The target is a ParE-like toxin domain protein from a type II toxin-antitoxin system of Lactobacillaceae.

Target sequence: MLKYVKKIKNRELKKLFTTAIYEDIANDPEIGEEKVGDLAGYRVLGFKYADTSYRVAYIITEDVIVVVILAGPHENFYRDLKSINRKSKS

Starting nanobody: EVQLVESGGGLVQPGGSLTLSCAASGFTFSDNIMAWYRQAPGKKRELVAFILPNGDTFYMDSVKGRFTISRDNAKNSVYLQMNSLRAEDTAVYYCAAILIRENRASWGQGTLVTVSS

Structure prediction before any mutation:
């Protein structure tokens, strides 16, 4: 379970995230929009709750292993997703 | 073309520690997610931990606080520090590269960790 989703206090919002991850994406991994450019290789699934848009980013592998990378509100989501691709400093 | 070579497995007593290493080649290491999976006898392969290109980490609850995944992009290597080992940690440990742009996973041949008295 992603750190963000674990911290959600609102039961309805948490259920929407767990449904997106464990039902929608798990049953149809291609449901999310395939991203291009800097985000090539990621897929993103979105939903709305209480006037806020939320996103889940994930990757499909040939072993049908869905790795959920990021979940959160849309406002900073794509900035945060792009920051994941920046290499760690050694 | 992609090669992942695990090392560092062995026999260890409960409560002990091991460091697993994985040397990678044949792909752009720093652009991709690296992971450790494990497979115990009679069980399916399960995720242990992964580390993102930016260094952010994720752990399964069963190992959180005991295991640490790290990467060294200069050496094309990923590591798993395993502390407070338990009998249930006995498994073959696999290094995996999750090739983001290819939507593929590549696997090493595995290294055996046995935790026994």
């Amino acid at each position: 379970m992603l750190k963000y989703v674990k911290k959600i206090k609102n039961r309805e919002l948490k259920k929407l995230f767990t449904t997106a991850i464990y039902e929608d994406i798990a049953n149809d991994p291609e449901i999310g929009e395939e991203k291009v450019g800097d985000l090539a290789g990621y897929r993103v699934l979105g939903f709305k709750y209480a006037d806020t848009s939320y996103r889940v980013a994930y990757i499909i592998t040939e072993d049908v292993i869905v790795v959920v990378i990021l979940a959160g509100p849309h406002e900073n989501f794509y900035r945060d997703l792009k920051s994941i691709n920046r290499k760690s400093k050694s | 073309e992609v090669q992942l070579v695990e090392s560092g497995g062995g026999l260890v007593q409960p409560g002990g520690s091991l460091t697993l290493s994985c040397a990678a080649s044949g792909f752009t290491f720093s652009d991709n997610i690296m992971a450790w999976y494990r497979q115990a006898p009679g069980k399916k392969r399960e995720l242990v931990a992964f580390i993102l290109p930016n260094g952010d980490t994720f752990y399964m609850d069963s190992v959180k606080g005991r295991f640490t995944i790290s990467r060294d992009n200069a050496k094309n290597s990923v590591y798993l520090q395993m502390n407070s080992l338990r009998a249930e940690d006995t498994a073959v440990y696999y290094c995996a590269a999750i090739l983001i742009r290819e939507n593929r996973a590549s696997w090493g041949q595995g290294t055996l960790v046995t935790v026994s008295s």

Every structure and binding outcome here comes from computation rather than experiment.

Trial 1 makes L52F/P53N in the nanobody's CDR2. L52 rests on target I69 and I84, while P53 lies against target I84 and N85 and shares a backbone hydrogen bond with S88. The pair ranks worse than the start. The variant cannot be placed reliably, but a bulkier ring may fit poorly, or losing proline may loosen the loop.

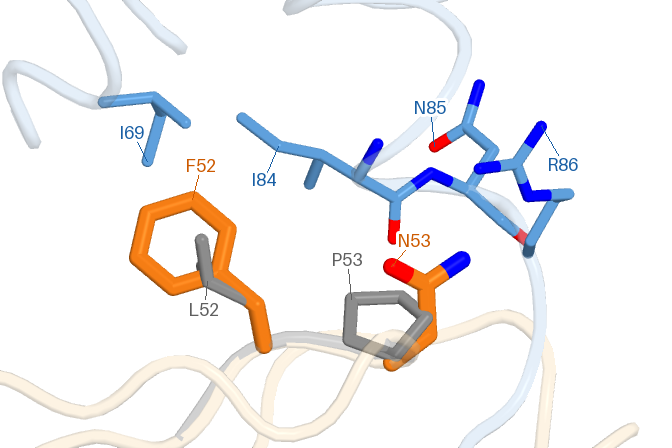
L52F/P53N is overlaid on the earlier pose, with old side chains gray, new ones orange, and target I69, I84, N85 and R86 blue. Throughout, dashed lines are the polar contacts of just the one model drawn; the text goes by what most predictions agree on, which may be fewer bonds.

Trial 2 tries F50Q/N54S, also in CDR2. F50 covers target V67, and N54 nestles against target S83 and I84, hydrogen bonding to their backbone and that of R86. The result is a predicted loss, with no dependable model of the complex. Polar glutamine may suit the valine poorly, and serine may be too short to replace asparagine.

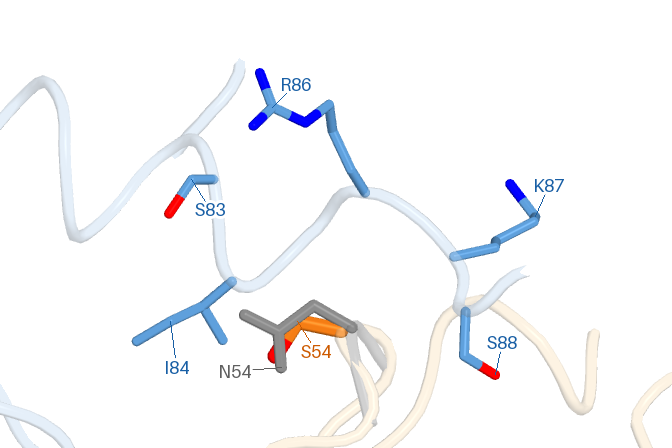
N54S is overlaid on the earlier pose beside target S83, I84, R86, K87 and S88.

Trial 3 makes I98L in CDR3, where isoleucine only grazes target I59, T61 and V67. It ranks better and becomes the running best. L98 settles against target I59, suggesting that moving the side chain's branch point improves the fit to this nonpolar strand surface.

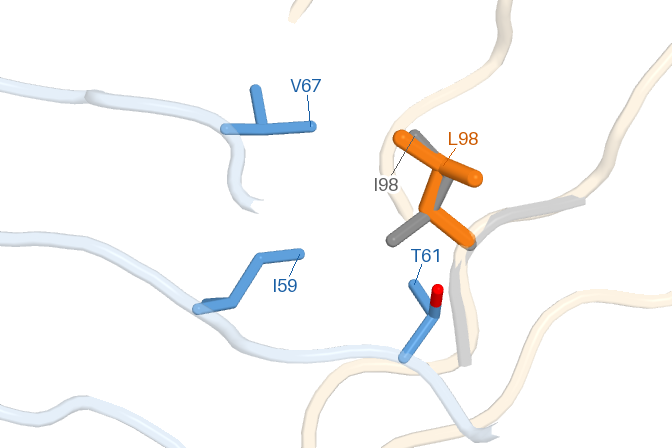
I98L is shown with target I59, T61 and V67.

Trial 4 combines N54S/N103M. N54 touches target I84 and makes backbone bonds with I84 and R86. In CDR3, N103 hydrogen bonds to the target backbone at G41 and I60, and its own backbone pairs with that of E62. The combination is expected to reduce affinity sharply. Its pose is uncertain, but methionine cannot reproduce asparagine's side-chain bonds, a likely cost alongside any from N54S.

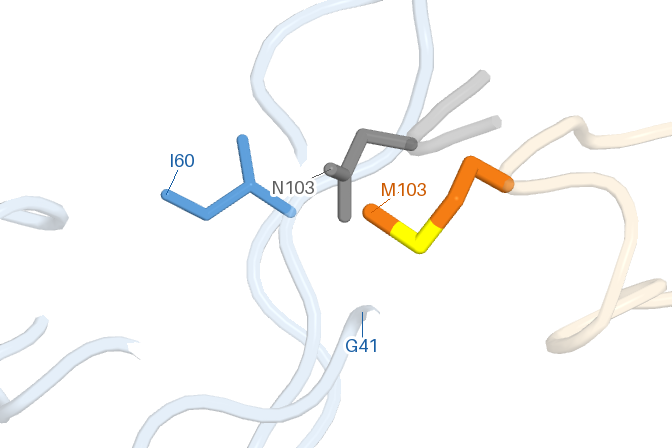
N103M appears beside target G41 and I60.

Trial 5 introduces S30T/G55K. S30 in CDR1 leans on target K87, and G55 in CDR2 skims target S88. This variant ranks worse and gives no trustworthy contacts to explain why. One possibility is that the CDR2 turn needs glycine's flexibility.

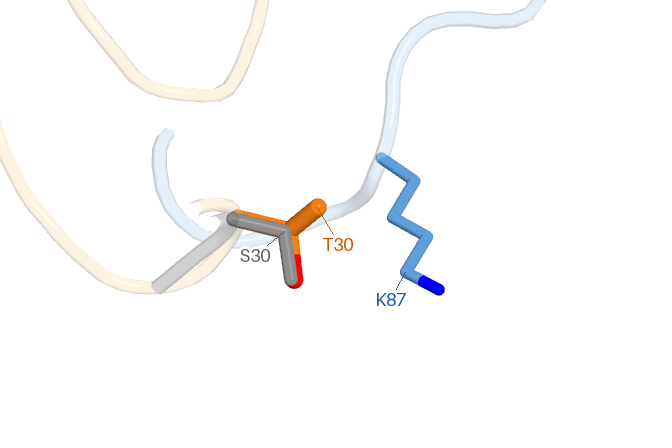
S30T is shown next to target K87.

Trial 6 makes A105D, replacing a CDR3 alanine that sits against target T61. A large predicted loss follows. The binding geometry is unresolved, though in this design the added charge may be hard to accommodate near the target's acidic E62 and D63.

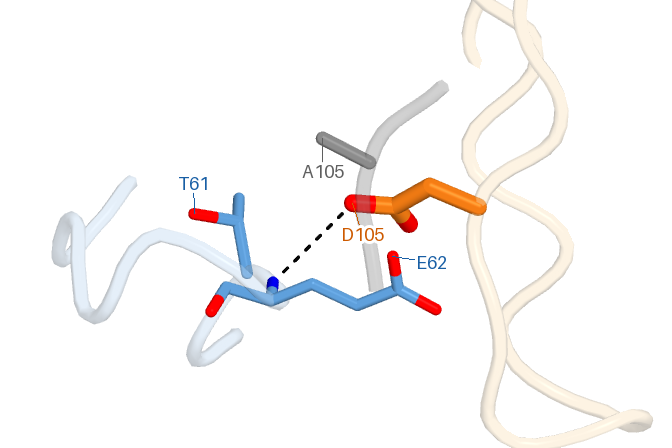
A105D appears with target T61 and E62.

Trial 7 pairs F58Y/R104K. In the running best, F58 in CDR2 touches target M1, and R104 in CDR3 lies along target E62. The pair is expected to enhance affinity, and both mutations carry forward. Y58 contacts target L2 and hydrogen bonds to the backbone of I69, while K104 only brushes target T61 and E62. Tyrosine's hydroxyl plausibly helps, although neither mutation is tested alone.

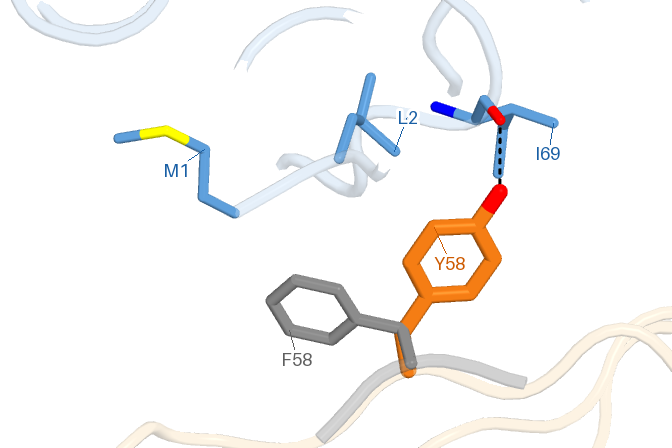
F58Y is shown among target M1, L2 and I69.

Trial 8 makes N103L, changing the asparagine that bonds to the target backbone at G41, I60 and E62. It ranks far worse, and no reliable pose emerges. Leucine is similar in size but has no polar group, so this single mutation suggests that the side-chain hydrogen bonds matter. The methionine result agrees.

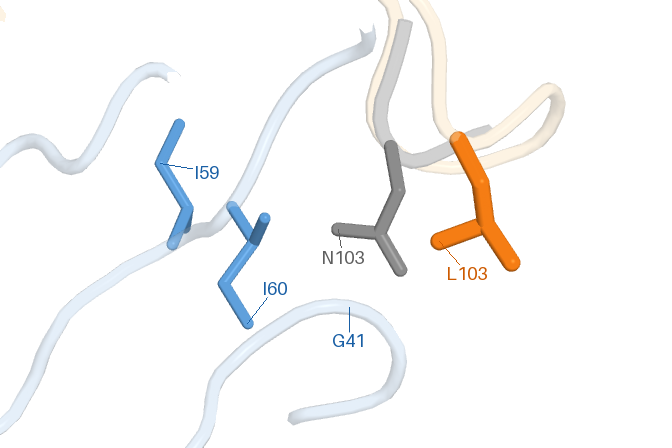
N103L is overlaid on the earlier pose near target G41, I59 and I60.

Trial 9 tries D31Y/K104N. Both old residues make only light contact, D31 in CDR1 with target K87 and K104 with target T61 and E62. The predicted loss is large. The variant cannot be positioned with confidence, and those faint earlier contacts do not explain the drop.

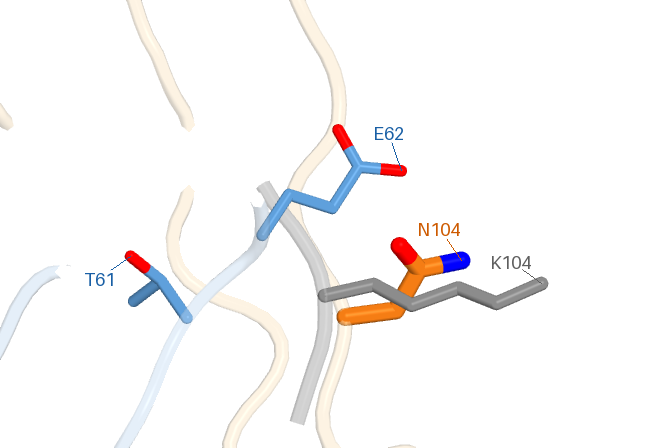
K104N appears beside target T61 and E62.

Trial 10 makes L52M/Y58N. L52 rests on target I69 and I84, while Y58 touches target L2 and bonds to the backbone of I69. A predicted gain makes this the running best. M52 keeps both isoleucine contacts, while N58 gives up the hydrogen bond and hardly reaches target M1 and L2. Nearby, binder P53 shifts from target I84 to K87, binder N54 gains a backbone bond to target S88, and binder D56 meets target I84. Flexible methionine may let CDR2 settle differently, but the smaller residue at 58 could also contribute.

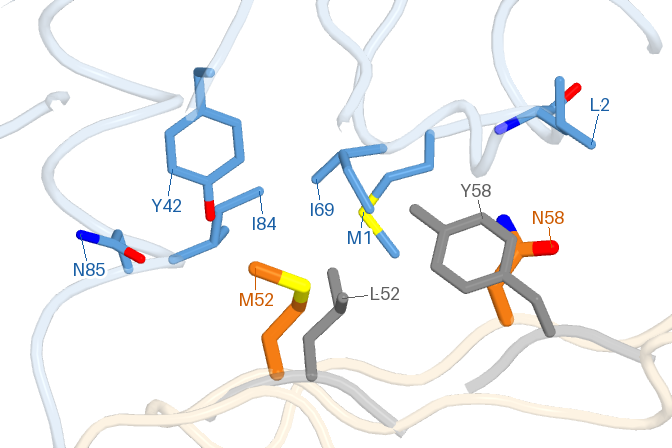
L52M/Y58N is shown with target M1, L2, Y42, I69, I84 and N85.

Trial 11 combines M52L/A105N, at residues that lie against target I69 and I84, and against T61, respectively. It ranks far worse. L52 retains both isoleucines, but N105 makes only glancing contact with target T61 and E62. Binder I100 gains target I59, while P53 loses target N85 and N54 loses its packing and backbone bond with target I84. That looser CDR2 may explain the drop, and either mutation could be responsible.

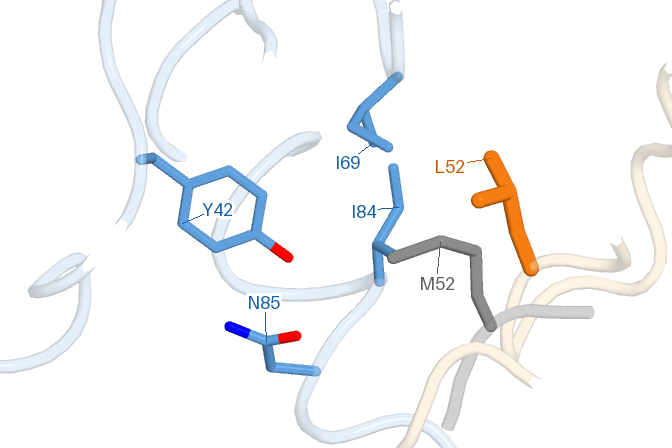
M52L appears with target Y42, I69, I84 and N85.

Trial 12 makes N58Y/L98I/A105D. N58 skims target M1 and L2, L98 covers target I59 and V67, and A105 touches target T61. Together the mutations are expected to reduce affinity greatly. There is no dependable pose to inspect. The result resembles that of A105D alone, but the three effects cannot be separated.

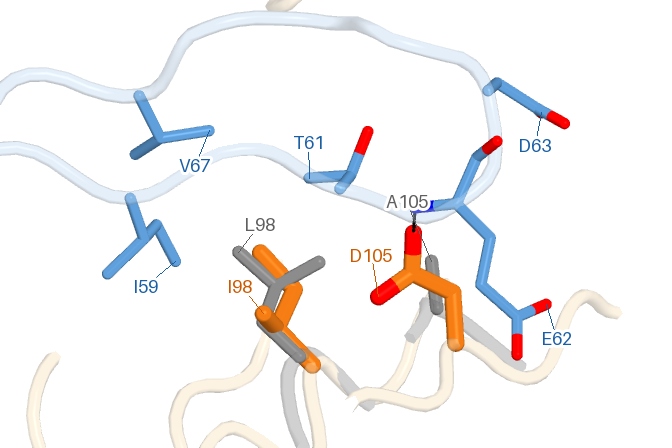
L98I and A105D are shown with target I59, T61, E62, D63 and V67.

Trial 13 tries M52L/A105D, replacing the methionine on target I69 and I84 and the alanine on target T61. This brings a large predicted loss and leaves the binding mode unclear. Together with trial 11, it suggests that leucine at 52 with a polar residue at 105 suits this design poorly, whether or not that residue is charged.

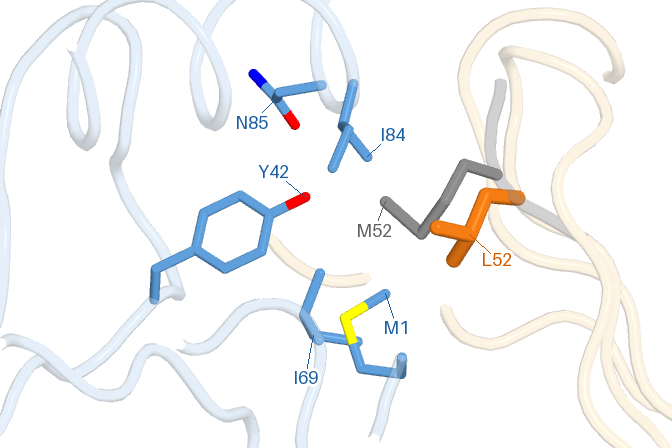
M52L is shown among target M1, Y42, I69, I84 and N85.

Trial 14 pairs M52L/L98I. M52 contacts target I69 and I84, and L98 contacts target I59 and V67. The ranking is essentially unchanged, so the running best stays. L52 now meets target V68 and I84, and I98 meets target I59 and V66. Binder I33 and F50 lose contacts, while binder Y37, I100 and W107 pick up target V64, I59 and D63, respectively. These exchanges may roughly cancel.

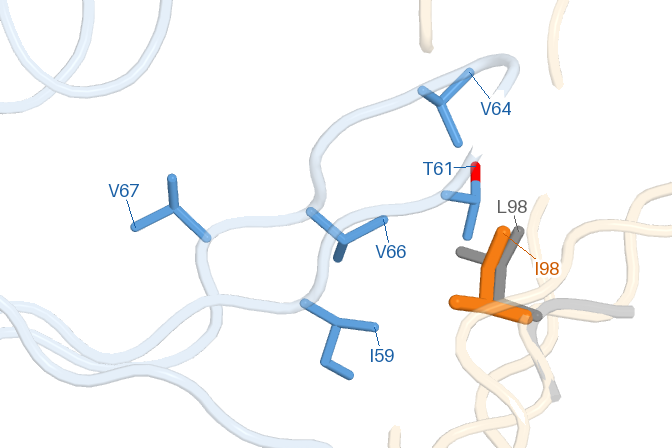
L98I appears with target I59, T61, V64, V66 and V67.

Trial 15 introduces S30D/M52L, where S30 leans on target K87 and M52 on target I69 and I84. It ranks worse. Both new residues keep those partners, but D30 forms no salt bridge with the lysine. Binder F50 loses target I69, P53 moves from target K87 to I84, and N54 loses its bond to target S88. This partly undoes the CDR2 arrangement from trial 10, which may account for the loss.

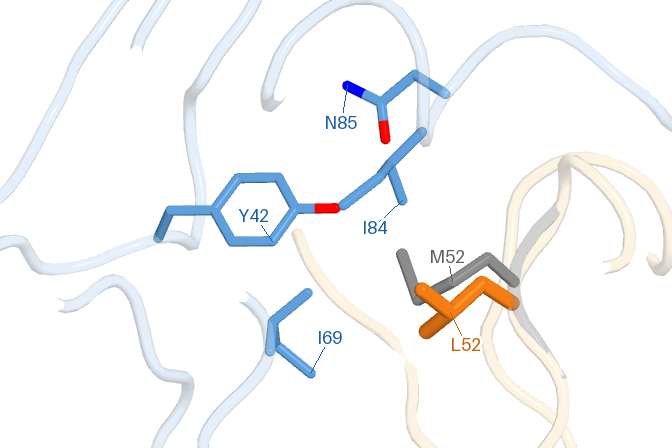
M52L is shown beside target Y42, I69, I84 and N85.

Trial 16 makes S30A/L98I/A105D. S30 touches target K87, L98 covers target I59 and V67, and A105 sits against target T61. The predicted gain is large, and all three mutations carry forward. A30 stays on target K87, and I98 spans target I59, T61 and V67. D105 hydrogen bonds to target T61 and fits against T61, D63 and I65, despite the like charge on D63. Binder I100 and N103 add packing on target I59 and G41, respectively. A better-seated CDR3 is a likely reason, but it seems to depend on the combination. Trial 12 shares I98 and D105 and differs only at positions 30 and 58, and the contacts do not explain the reversal.

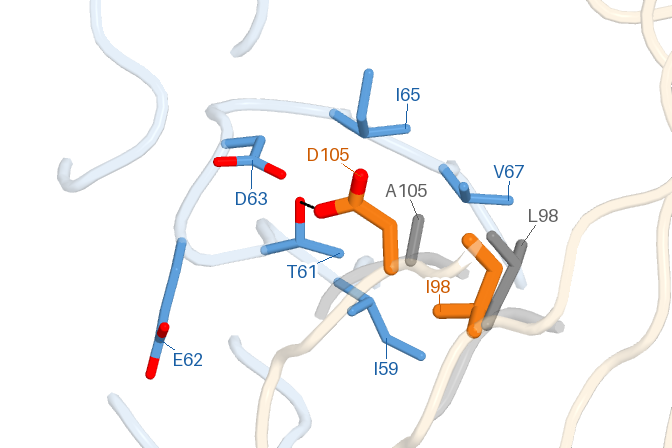
L98I and A105D appear with target I59, T61, E62, D63, I65 and V67.

The design from trial 16 is the best overall. It differs from the start by S30A/L52M/F58N/R104K/A105D, ranks far better, and has a confidently predicted interface.

Final nanobody: EVQLVESGGGLVQPGGSLTLSCAASGFTFADNIMAWYRQAPGKKRELVAFIMPNGDTNYMDSVKGRFTISRDNAKNSVYLQMNSLRAEDTAVYYCAAILIRENKDSWGQGTLVTVSS

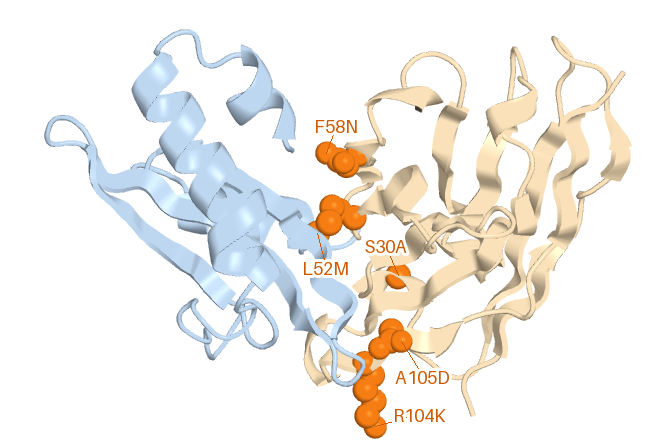
The final complex shows the target in pale blue and the binder in pale orange, with side chains that differ from the start as orange spheres.

Against this target, the predictions favor nonpolar side chains over its exposed isoleucines and valines. Binder F50 and M52 cover target V67, I69 and I84, while binder I98 and I100 cover the patch around target I59. Either leucine or isoleucine can serve at 98, depending on the surrounding sequence. The predictions also favor hydrogen bonds to the target backbone. Binder N103 supplies these at target G41, I60 and E62, and binder P53 and N54 hold the target stretch from I84 to S88. Elsewhere, the best design keeps a small A30 against target K87 and a salt bridge from binder D61 to target K6.

The clearest thing to avoid is a nonpolar replacement for binder N103. Variants that change binder D31, F50, P53, N54 or G55 also rank worse, although each includes a second mutation, and no variant that returns M52 to leucine brings a predicted gain. At binder position 105, alanine is the safer default. Aspartate can add a hydrogen bond to target T61, but the predictions favor it only in the design that also carries A30, M52, N58 and I98.